The target is a thioredoxin domain-containing protein from Flavobacterium.

Target sequence: MKNLKLVVALFLVSFGAFAQTESKVYAVVTKADWCPTCKEHGTRVITEVLPLYKEPVVSILVYDVTDSETKKASSVALESLGIDKEITKRNVTGEIAFINAKTKKIISRISVAKSNEQIKKAFDQAIIKSKLN

Starting minibinder: SEKEELIRFFIKAITNFFYEQGKQFIKDVKEFKEYGFSEELIEEYIRLFNKKMRKKFLASLFVLYLMINAD

Here is the predicted structure of the unmutated complex.
Amino acid sequence: MKNLKLVVALFLVSFGAFAQTESKVYAVVTKADWCPTCKEHGTRVITEVLPLYKEPVVSILVYDVTDSETKKASSVALESLGIDKEITKRNVTGEIAFINAKTKKIISRISVAKSNEQIKKAFDQAIIKSKLN
Amino acid sequence: SEKEELIRFFIKAITNFFYEQGKQFIKDVKEFKEYGFSEELIEEYIRLFNKKMRKKFLASLFVLYLMINAD
């Protein structure tokens, strides 16, 4: 009977019976002034795509790795949210990384070199996936 | 009995889970409409949500069956 209670409790935890249902996406844009992809596509994405995605559903964060000072300054927000290690594990300039705010895990990634339509689709899919856990 | 109490607890936990998931699902669909998602994208979400809920329901029924037949 004790072992059955433990098995049932472990199942319910893994099932998500006690988990929160609220979710949010962190969209982390990694950029640098020396990055060719960022120079070519950055302004377009900033002006035509990013404004479509707002709080509270999406938080847009910039990780600027131009130099040690910009990297340090932009890391503060990532560290406070507990996502700095997940981002720095595989860090590519000119890329948007979508992170599930609840799990702190990467949902997906997309290059800013992609079309506006493809980037918008990536945002929308990340939002949907975050709701599904 | 202890077994009966455990089964009752399990049923209550999964019932509450599905109830809360249903509430959040309604809220999320409304949020997606307000956010401007296309009807096609919302329909995809509904399909994926229903698929996930069906899998969880079947898993919960299987565990309940095992509990009823446990010594």

All structures and binding effects here are computed estimates that experiments would have to confirm.

Binder Phe32 touches target Ile127, Ile128 and Lys131, and binder Phe37, in the loop between helices, touches target Asp124, Ile127 and Ile128. Is it correct to say that the F32L, F37Y variant outperforms the starting design in predicted binding?

Yes, it does, and it becomes the template for further replacements. Leu32 meets target Val57 and Lys131. Tyr37 keeps target Ile127 and takes over from binder Tyr35 in contacting target Tyr53 and Val57 and hydrogen-bonding to the Lys54 backbone. Its hydroxyl may help anchor the loop, though neither replacement is tested alone.

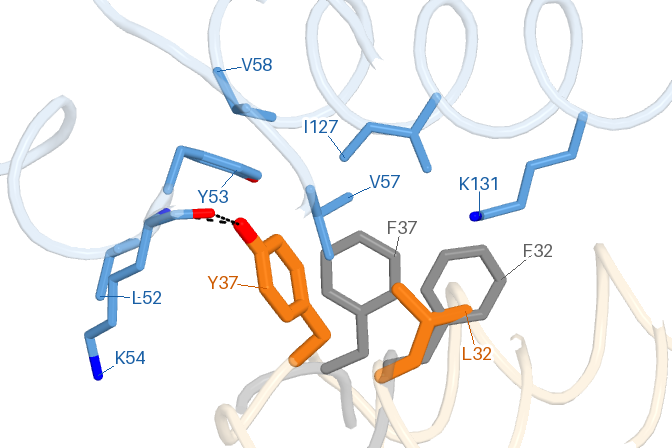
F37Y and F32L, with the old binder overlaid on the new pose: old side chains gray, new ones orange, and target residues, including Tyr53, Lys54, Val57 and Lys131, blue. Each close-up shows one of several predicted models, with close polar atoms joined by dashes; the description keeps to bonds found in a majority of the models.

On the binder's second helix, Leu41 rests against target Asp124, Ile127 and Ile128, and Phe49 against target Leu132. What is the binding outcome of L41F with F49M?

A predicted reduction, so the template stays. Met49 retains its partner, but Phe41 loses target Ile127 and nearby contacts rearrange, suggesting that a ring fits less well than leucine.

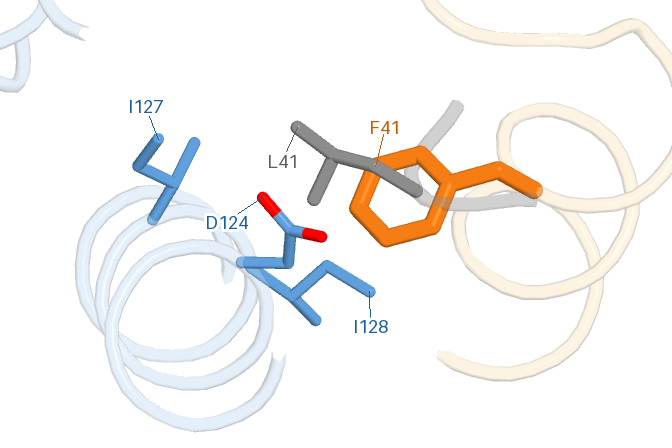
L41F beside target Asp124, Ile127 and Ile128.

On the binder's first helix, Phe10 covers target Val8, Phe11 and Leu12, while Gln24 hydrogen-bonds to target Thr21. Is the binder improved by F10W and Q24L?

It appears not; predicted binding hardly changes, and neither is kept. Trp10 covers the same greasy patch, while Leu24 gives up the hydrogen bond, which may contribute little.

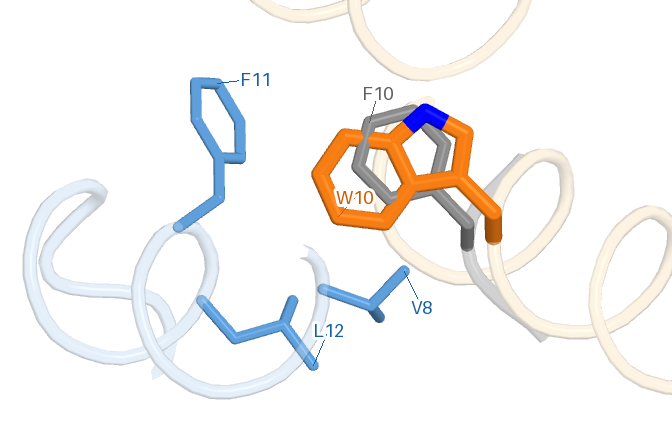
F10W beside target Val8, Phe11 and Leu12.

Binder Glu2 touches target Met1 and salt-bridges Lys5, and binder Tyr35 touches target Pro56. Binder Ser38 grazes target Asp124, as binder Leu48 does Ile128 and Leu132. May I ask whether E2M, Y35F, S38A and L48H reduce the binder's hold?

Yes, the modelled hold is reduced, and all are dropped. Phe35 keeps its contact and His48 settles against target Ile128 and Leu132, but Ala38 has no stable partner and Met2 loses the salt bridge. No single cause stands out.

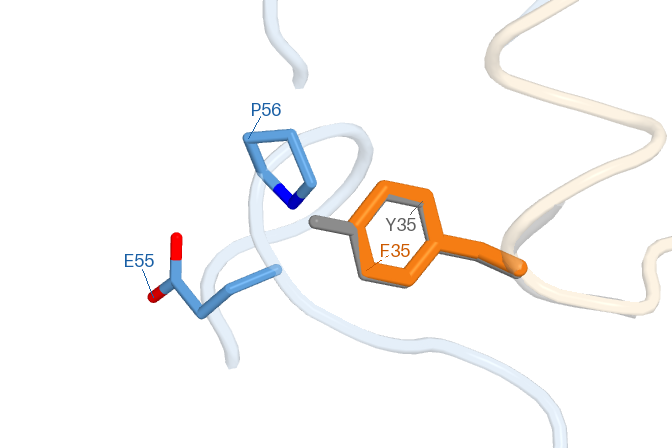
Y35F beside target Glu55 and Pro56.

Binder Asp28 salt-bridges target Lys131, and binder Lys52 hydrogen-bonds to the backbone of target Leu132. What do D28E and K52V do to binding?

They leave predicted binding about unchanged, so the template stands. Glu28 keeps the bridge and adds a hydrogen bond to target Ser23, while Val52 loses lysine's bond. Gain and loss may cancel.

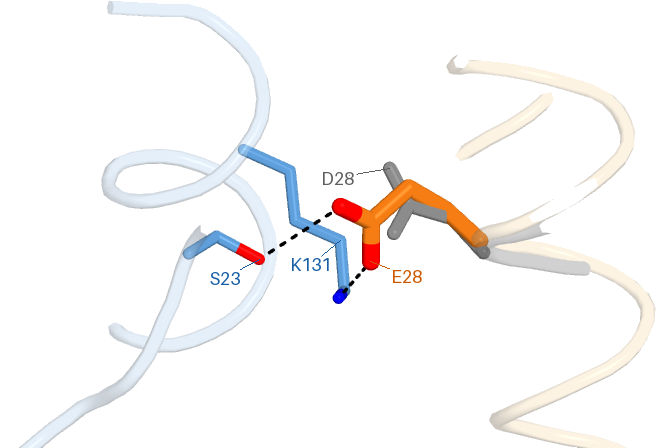
D28E beside target Ser23 and Lys131.

Binder Lys3 only brushes target Met1, as binder Leu48 does target Ile128 and Leu132. Is it correct to say that the K3M, L48Q variant outperforms the template?

Yes, it is predicted to, and both replacements carry forward. Met3 lies against target Met1 and Leu4, and Gln48 against target Ile128. Closer packing plausibly outweighs the lost bridge between binder Glu2 and target Lys5.

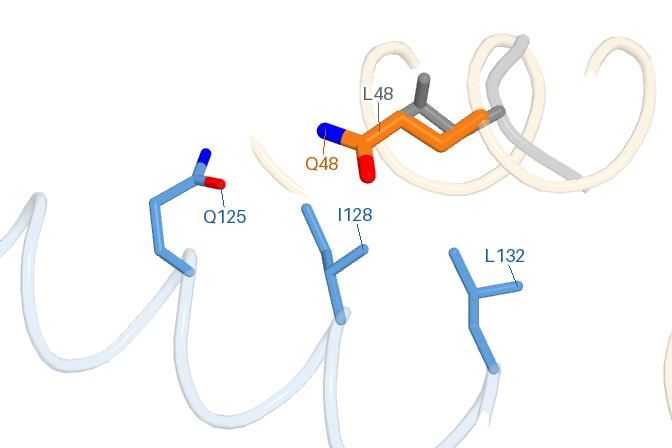
L48Q beside target Gln125, Ile128 and Leu132.

Binder Leu41 now touches target Asp124 and Ile128, while binder Lys56 lies along target Phe15 and hydrogen-bonds to its backbone. What is the binding outcome of L41H with K56V?

A large predicted reduction, and the variant is discarded. No reliable bound structure emerges, so contacts cannot explain it. Histidine may be too polar beside the target's isoleucines, or valine too short to reach Phe15.

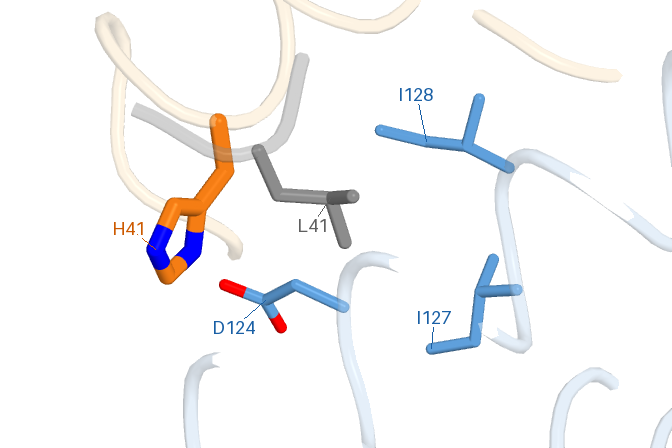
L41H overlaid on the earlier pose, beside target Asp124, Ile127 and Ile128.

Binder Phe18 contacts target Phe15, and binder Ser38 grazes target Asp124. Is the binder improved by F18M and S38Q?

It appears not; computed binding worsens, and the template stays. Met18 scarcely reaches target Phe15, and Gln38 finds no lasting partner. Losing the contact between aromatic rings is a plausible cause.

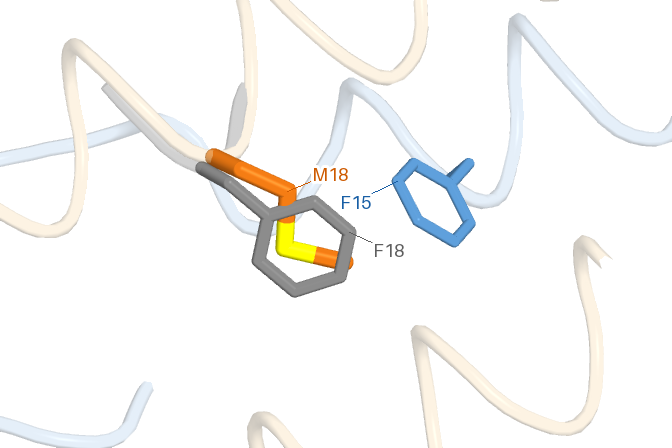
F18M beside target Phe15.

Binder Phe17 covers target Phe15, Gly16 and Ala17, and binder Leu41 meets target Asp124 and Ile128. May I ask whether F17L and L41E reduce the hold?

Yes, the predicted hold is greatly reduced, and neither is kept. There is no dependable complex to inspect, but Glu41 would bring negative charge near target Asp124, and Leu17 offers less surface than a ring.

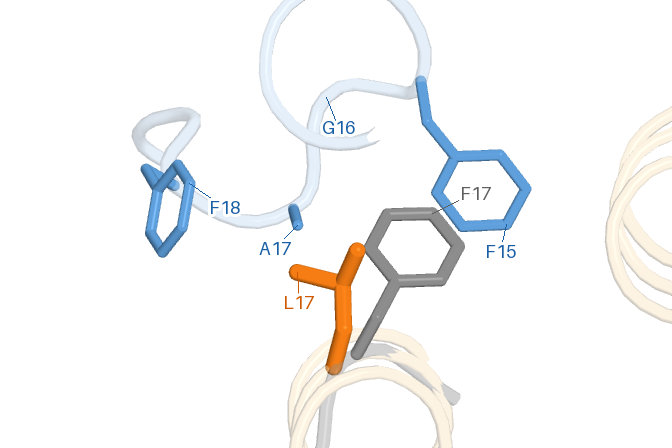
F17L overlaid on the earlier pose, beside target Phe15, Gly16, Ala17 and Phe18.

In the binder, Met3 touches target Met1 and Leu4, Glu44 touches target Ile128, Ile46 has no regular partner, and Lys56 contacts target Phe15 and bonds to its backbone. What do M3K, E44D, I46T and K56L do to binding?

They enhance predicted binding, giving a new template. Asp44 adds a salt bridge to target Lys121 and a hydrogen bond to Gln125. Leu56 nestles against target Phe15 and Phe18, Lys3 keeps only target Met1, and Thr46 stays clear. Leucine plausibly suits that aromatic patch, but the credit cannot be assigned.

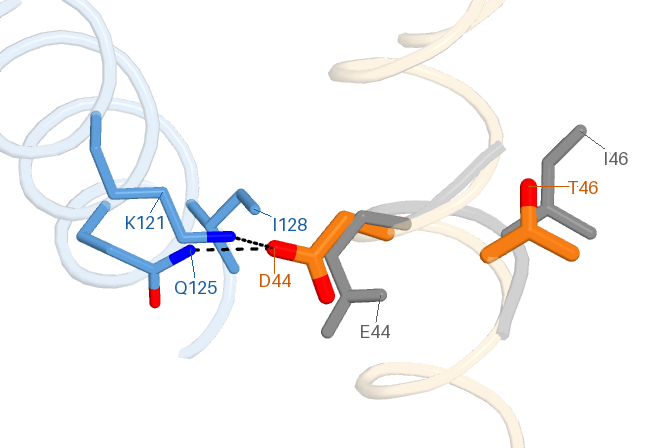
E44D and I46T, with target Lys121, Gln125 and Ile128.

Binder Tyr35 touches target Pro56, and binder Val63 touches target Phe11. Is it correct to say that the Y35F, V63Y variant outperforms the template?

No; predicted performance is on par, and the template remains. Phe35 keeps its contact, so the hydroxyl seems dispensable there. Tyr63 also reaches target Val7, without evident benefit.

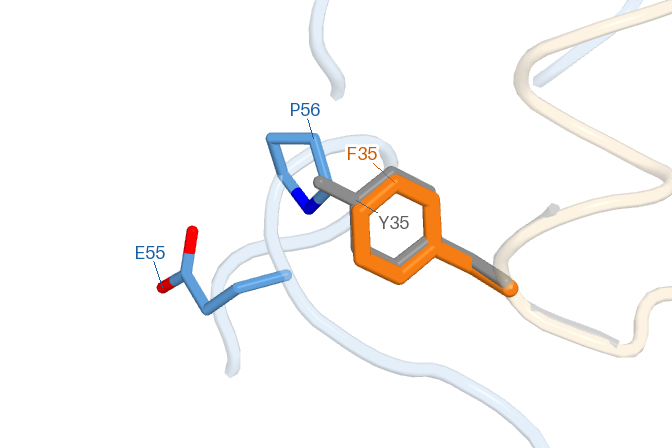
Y35F beside target Glu55 and Pro56.

Binder Gln21 touches target Ala19 and Gln20, bonding to the latter's backbone, and binder Met67 touches target Val8. What is the binding outcome of Q21Y with M67L?

No meaningful shift is predicted, so neither is adopted. Tyr21 packs and bonds with target Phe15, Phe18 and Ala19, and Leu67 adds target Leu4. Lost contacts with target Gln20 may offset these gains.

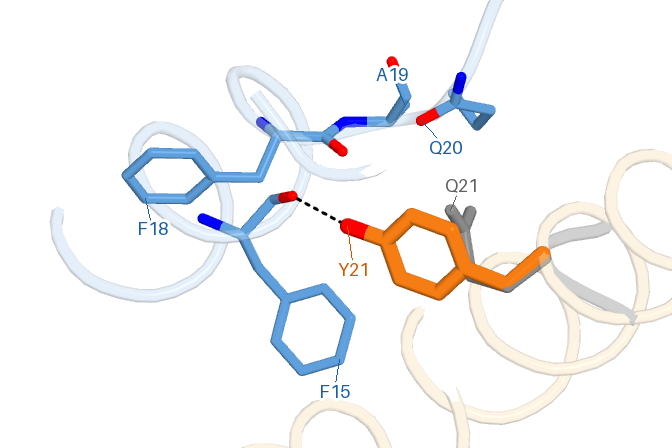
Q21Y beside target Phe15, Phe18, Ala19 and Gln20.

Binder Leu41 sits against target Asp124, Ile127 and Ile128, while binder Gln48 touches target Ile128 and hydrogen-bonds to Gln125. Is the binder improved by L41W and Q48S?

It appears not; modelled binding worsens sharply, and both are dropped. No trustworthy pose results. Tryptophan may be too bulky here, and serine too short to replace glutamine.

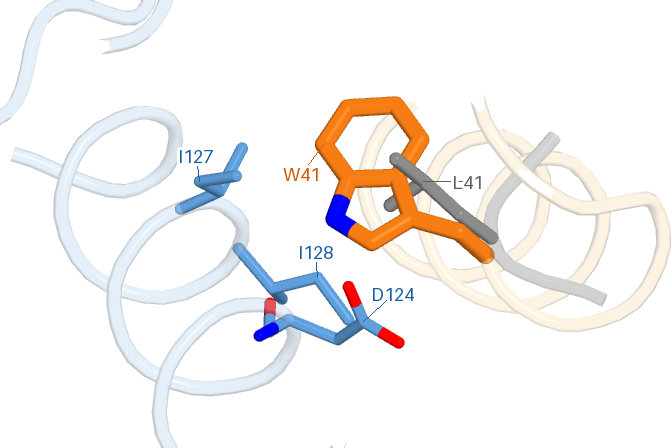
L41W beside target Asp124, Ile127 and Ile128.

Binder Asp44 engages target Lys121, Gln125 and Ile128, and binder Met67 touches target Val8. May I ask whether D44E and M67L reduce the hold?

No, the computed hold is essentially unaffected, and the template stays. Leu67 keeps its partner, while Glu44 retains only target Ile128. Asp44's salt bridge and hydrogen bond therefore seem to matter little.

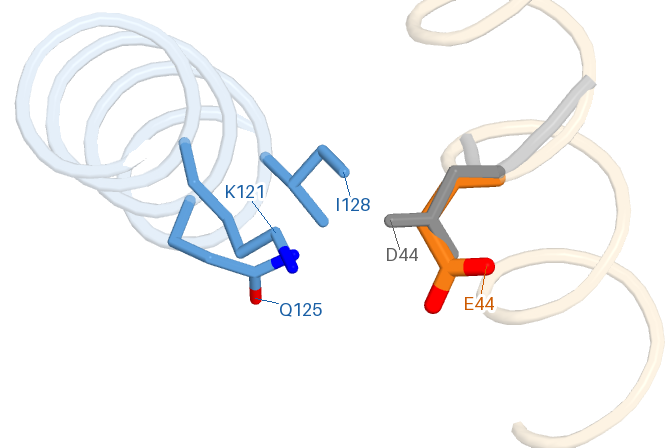
D44E beside target Lys121, Gln125 and Ile128.

Binder Leu6 contacts target Leu4, Lys5 and Val8, and binder Tyr37 contacts target Tyr53, Val57, Ile127 and the Lys54 backbone. What do L6G and Y37D do to binding?

They severely impair predicted binding and are discarded. No credible complex is available, but glycine removes a side chain and may loosen the helix, while aspartate would put charge into a largely nonpolar pocket.

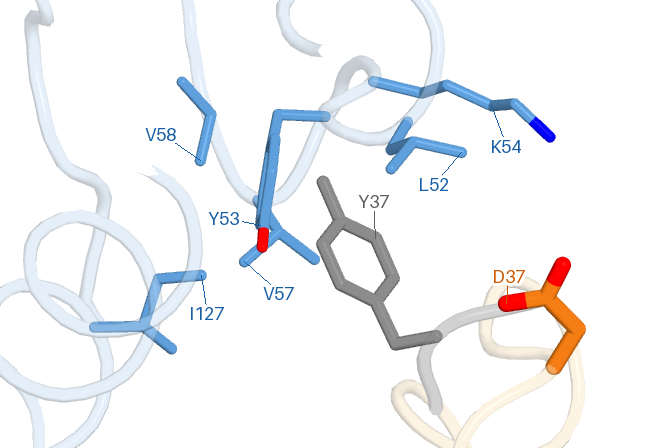
Y37D overlaid on the earlier pose, near target Tyr53, Lys54, Val57 and Ile127.

In the binder, Lys3 touches target Met1, Ala13 target Leu12, and Phe17 target Phe15 and Ala19, while Tyr37 fills that same pocket. Is it correct to say that the K3D, A13F, F17H, Y37Q variant outperforms the template?

No; it is predicted to underperform by far, and is set aside. Phe13 adds target Phe15 and His17 keeps its partners, but Asp3 disengages and binder Leu6 loses target Leu4 and Val8. Gln37 merely skims the pocket, without the backbone bond. Losses at both sites probably contribute.

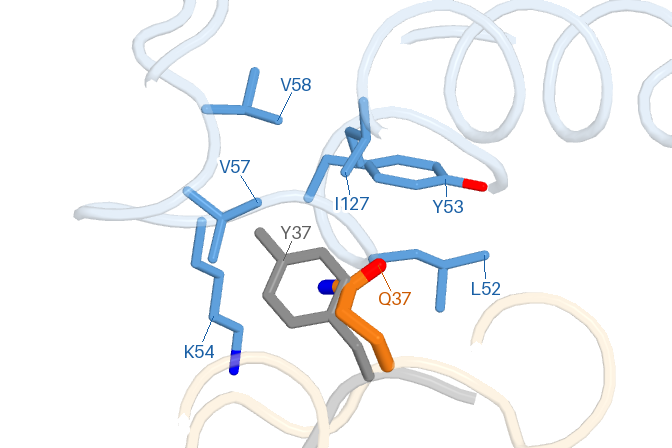
Y37Q near target Leu52, Tyr53, Lys54, Val57 and Ile127.

Binder Ala13 touches target Leu12, and binder Val63 touches target Phe11. What is the binding outcome of A13M with V63W?

No meaningful shift is computed, and the template stands. Both keep their partners and Trp63 adds target Val7, so extra bulk here seems tolerated but unrewarded.

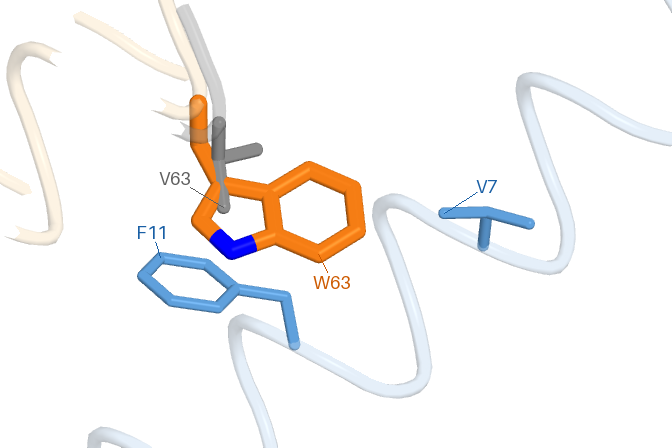
V63W beside target Val7 and Phe11.

The best design carries F32L, F37Y, E44D, I46T, L48Q and K56L, and is predicted to bind far better than the start.

Its sequence: SEKEELIRFFIKAITNFFYEQGKQFIKDVKELKEYGYSEELIEDYTRQFNKKMRKLFLASLFVLYLMINAD

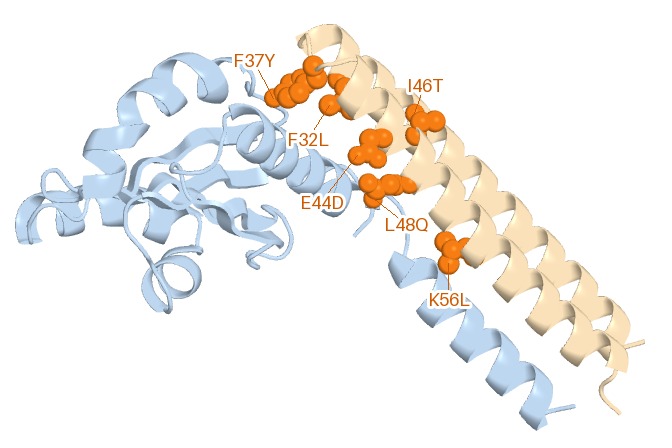
The final complex, with the target pale blue, the binder pale orange, and side chains that differ from the start as orange spheres.

The predictions favor a binder that covers two largely nonpolar regions. Along the target helix from Leu4 to Phe18, they favor hydrophobic side chains: binder Leu6 and Leu56, and aromatic rings at positions 10, 17 and 18. Around target Tyr53, Val57, Ile127 and Ile128, they favor binder Leu32, Leu41 and Gln48, with Tyr37 supplying both a ring and a hydrogen bond to the backbone. Binder Asp28 and Glu31 complement target Lys131, while either acidic residue seems to serve at position 44.

The predictions disfavor variants with aromatic, polar or charged replacements for binder Leu41, smaller polar residues for Tyr37, or weaker packing at Leu6, Phe17 or Phe18. Enlarging binder positions 10, 13, 21 or 63 brings no evident gain. Because replacements always come in groups, each of these preferences remains an inference.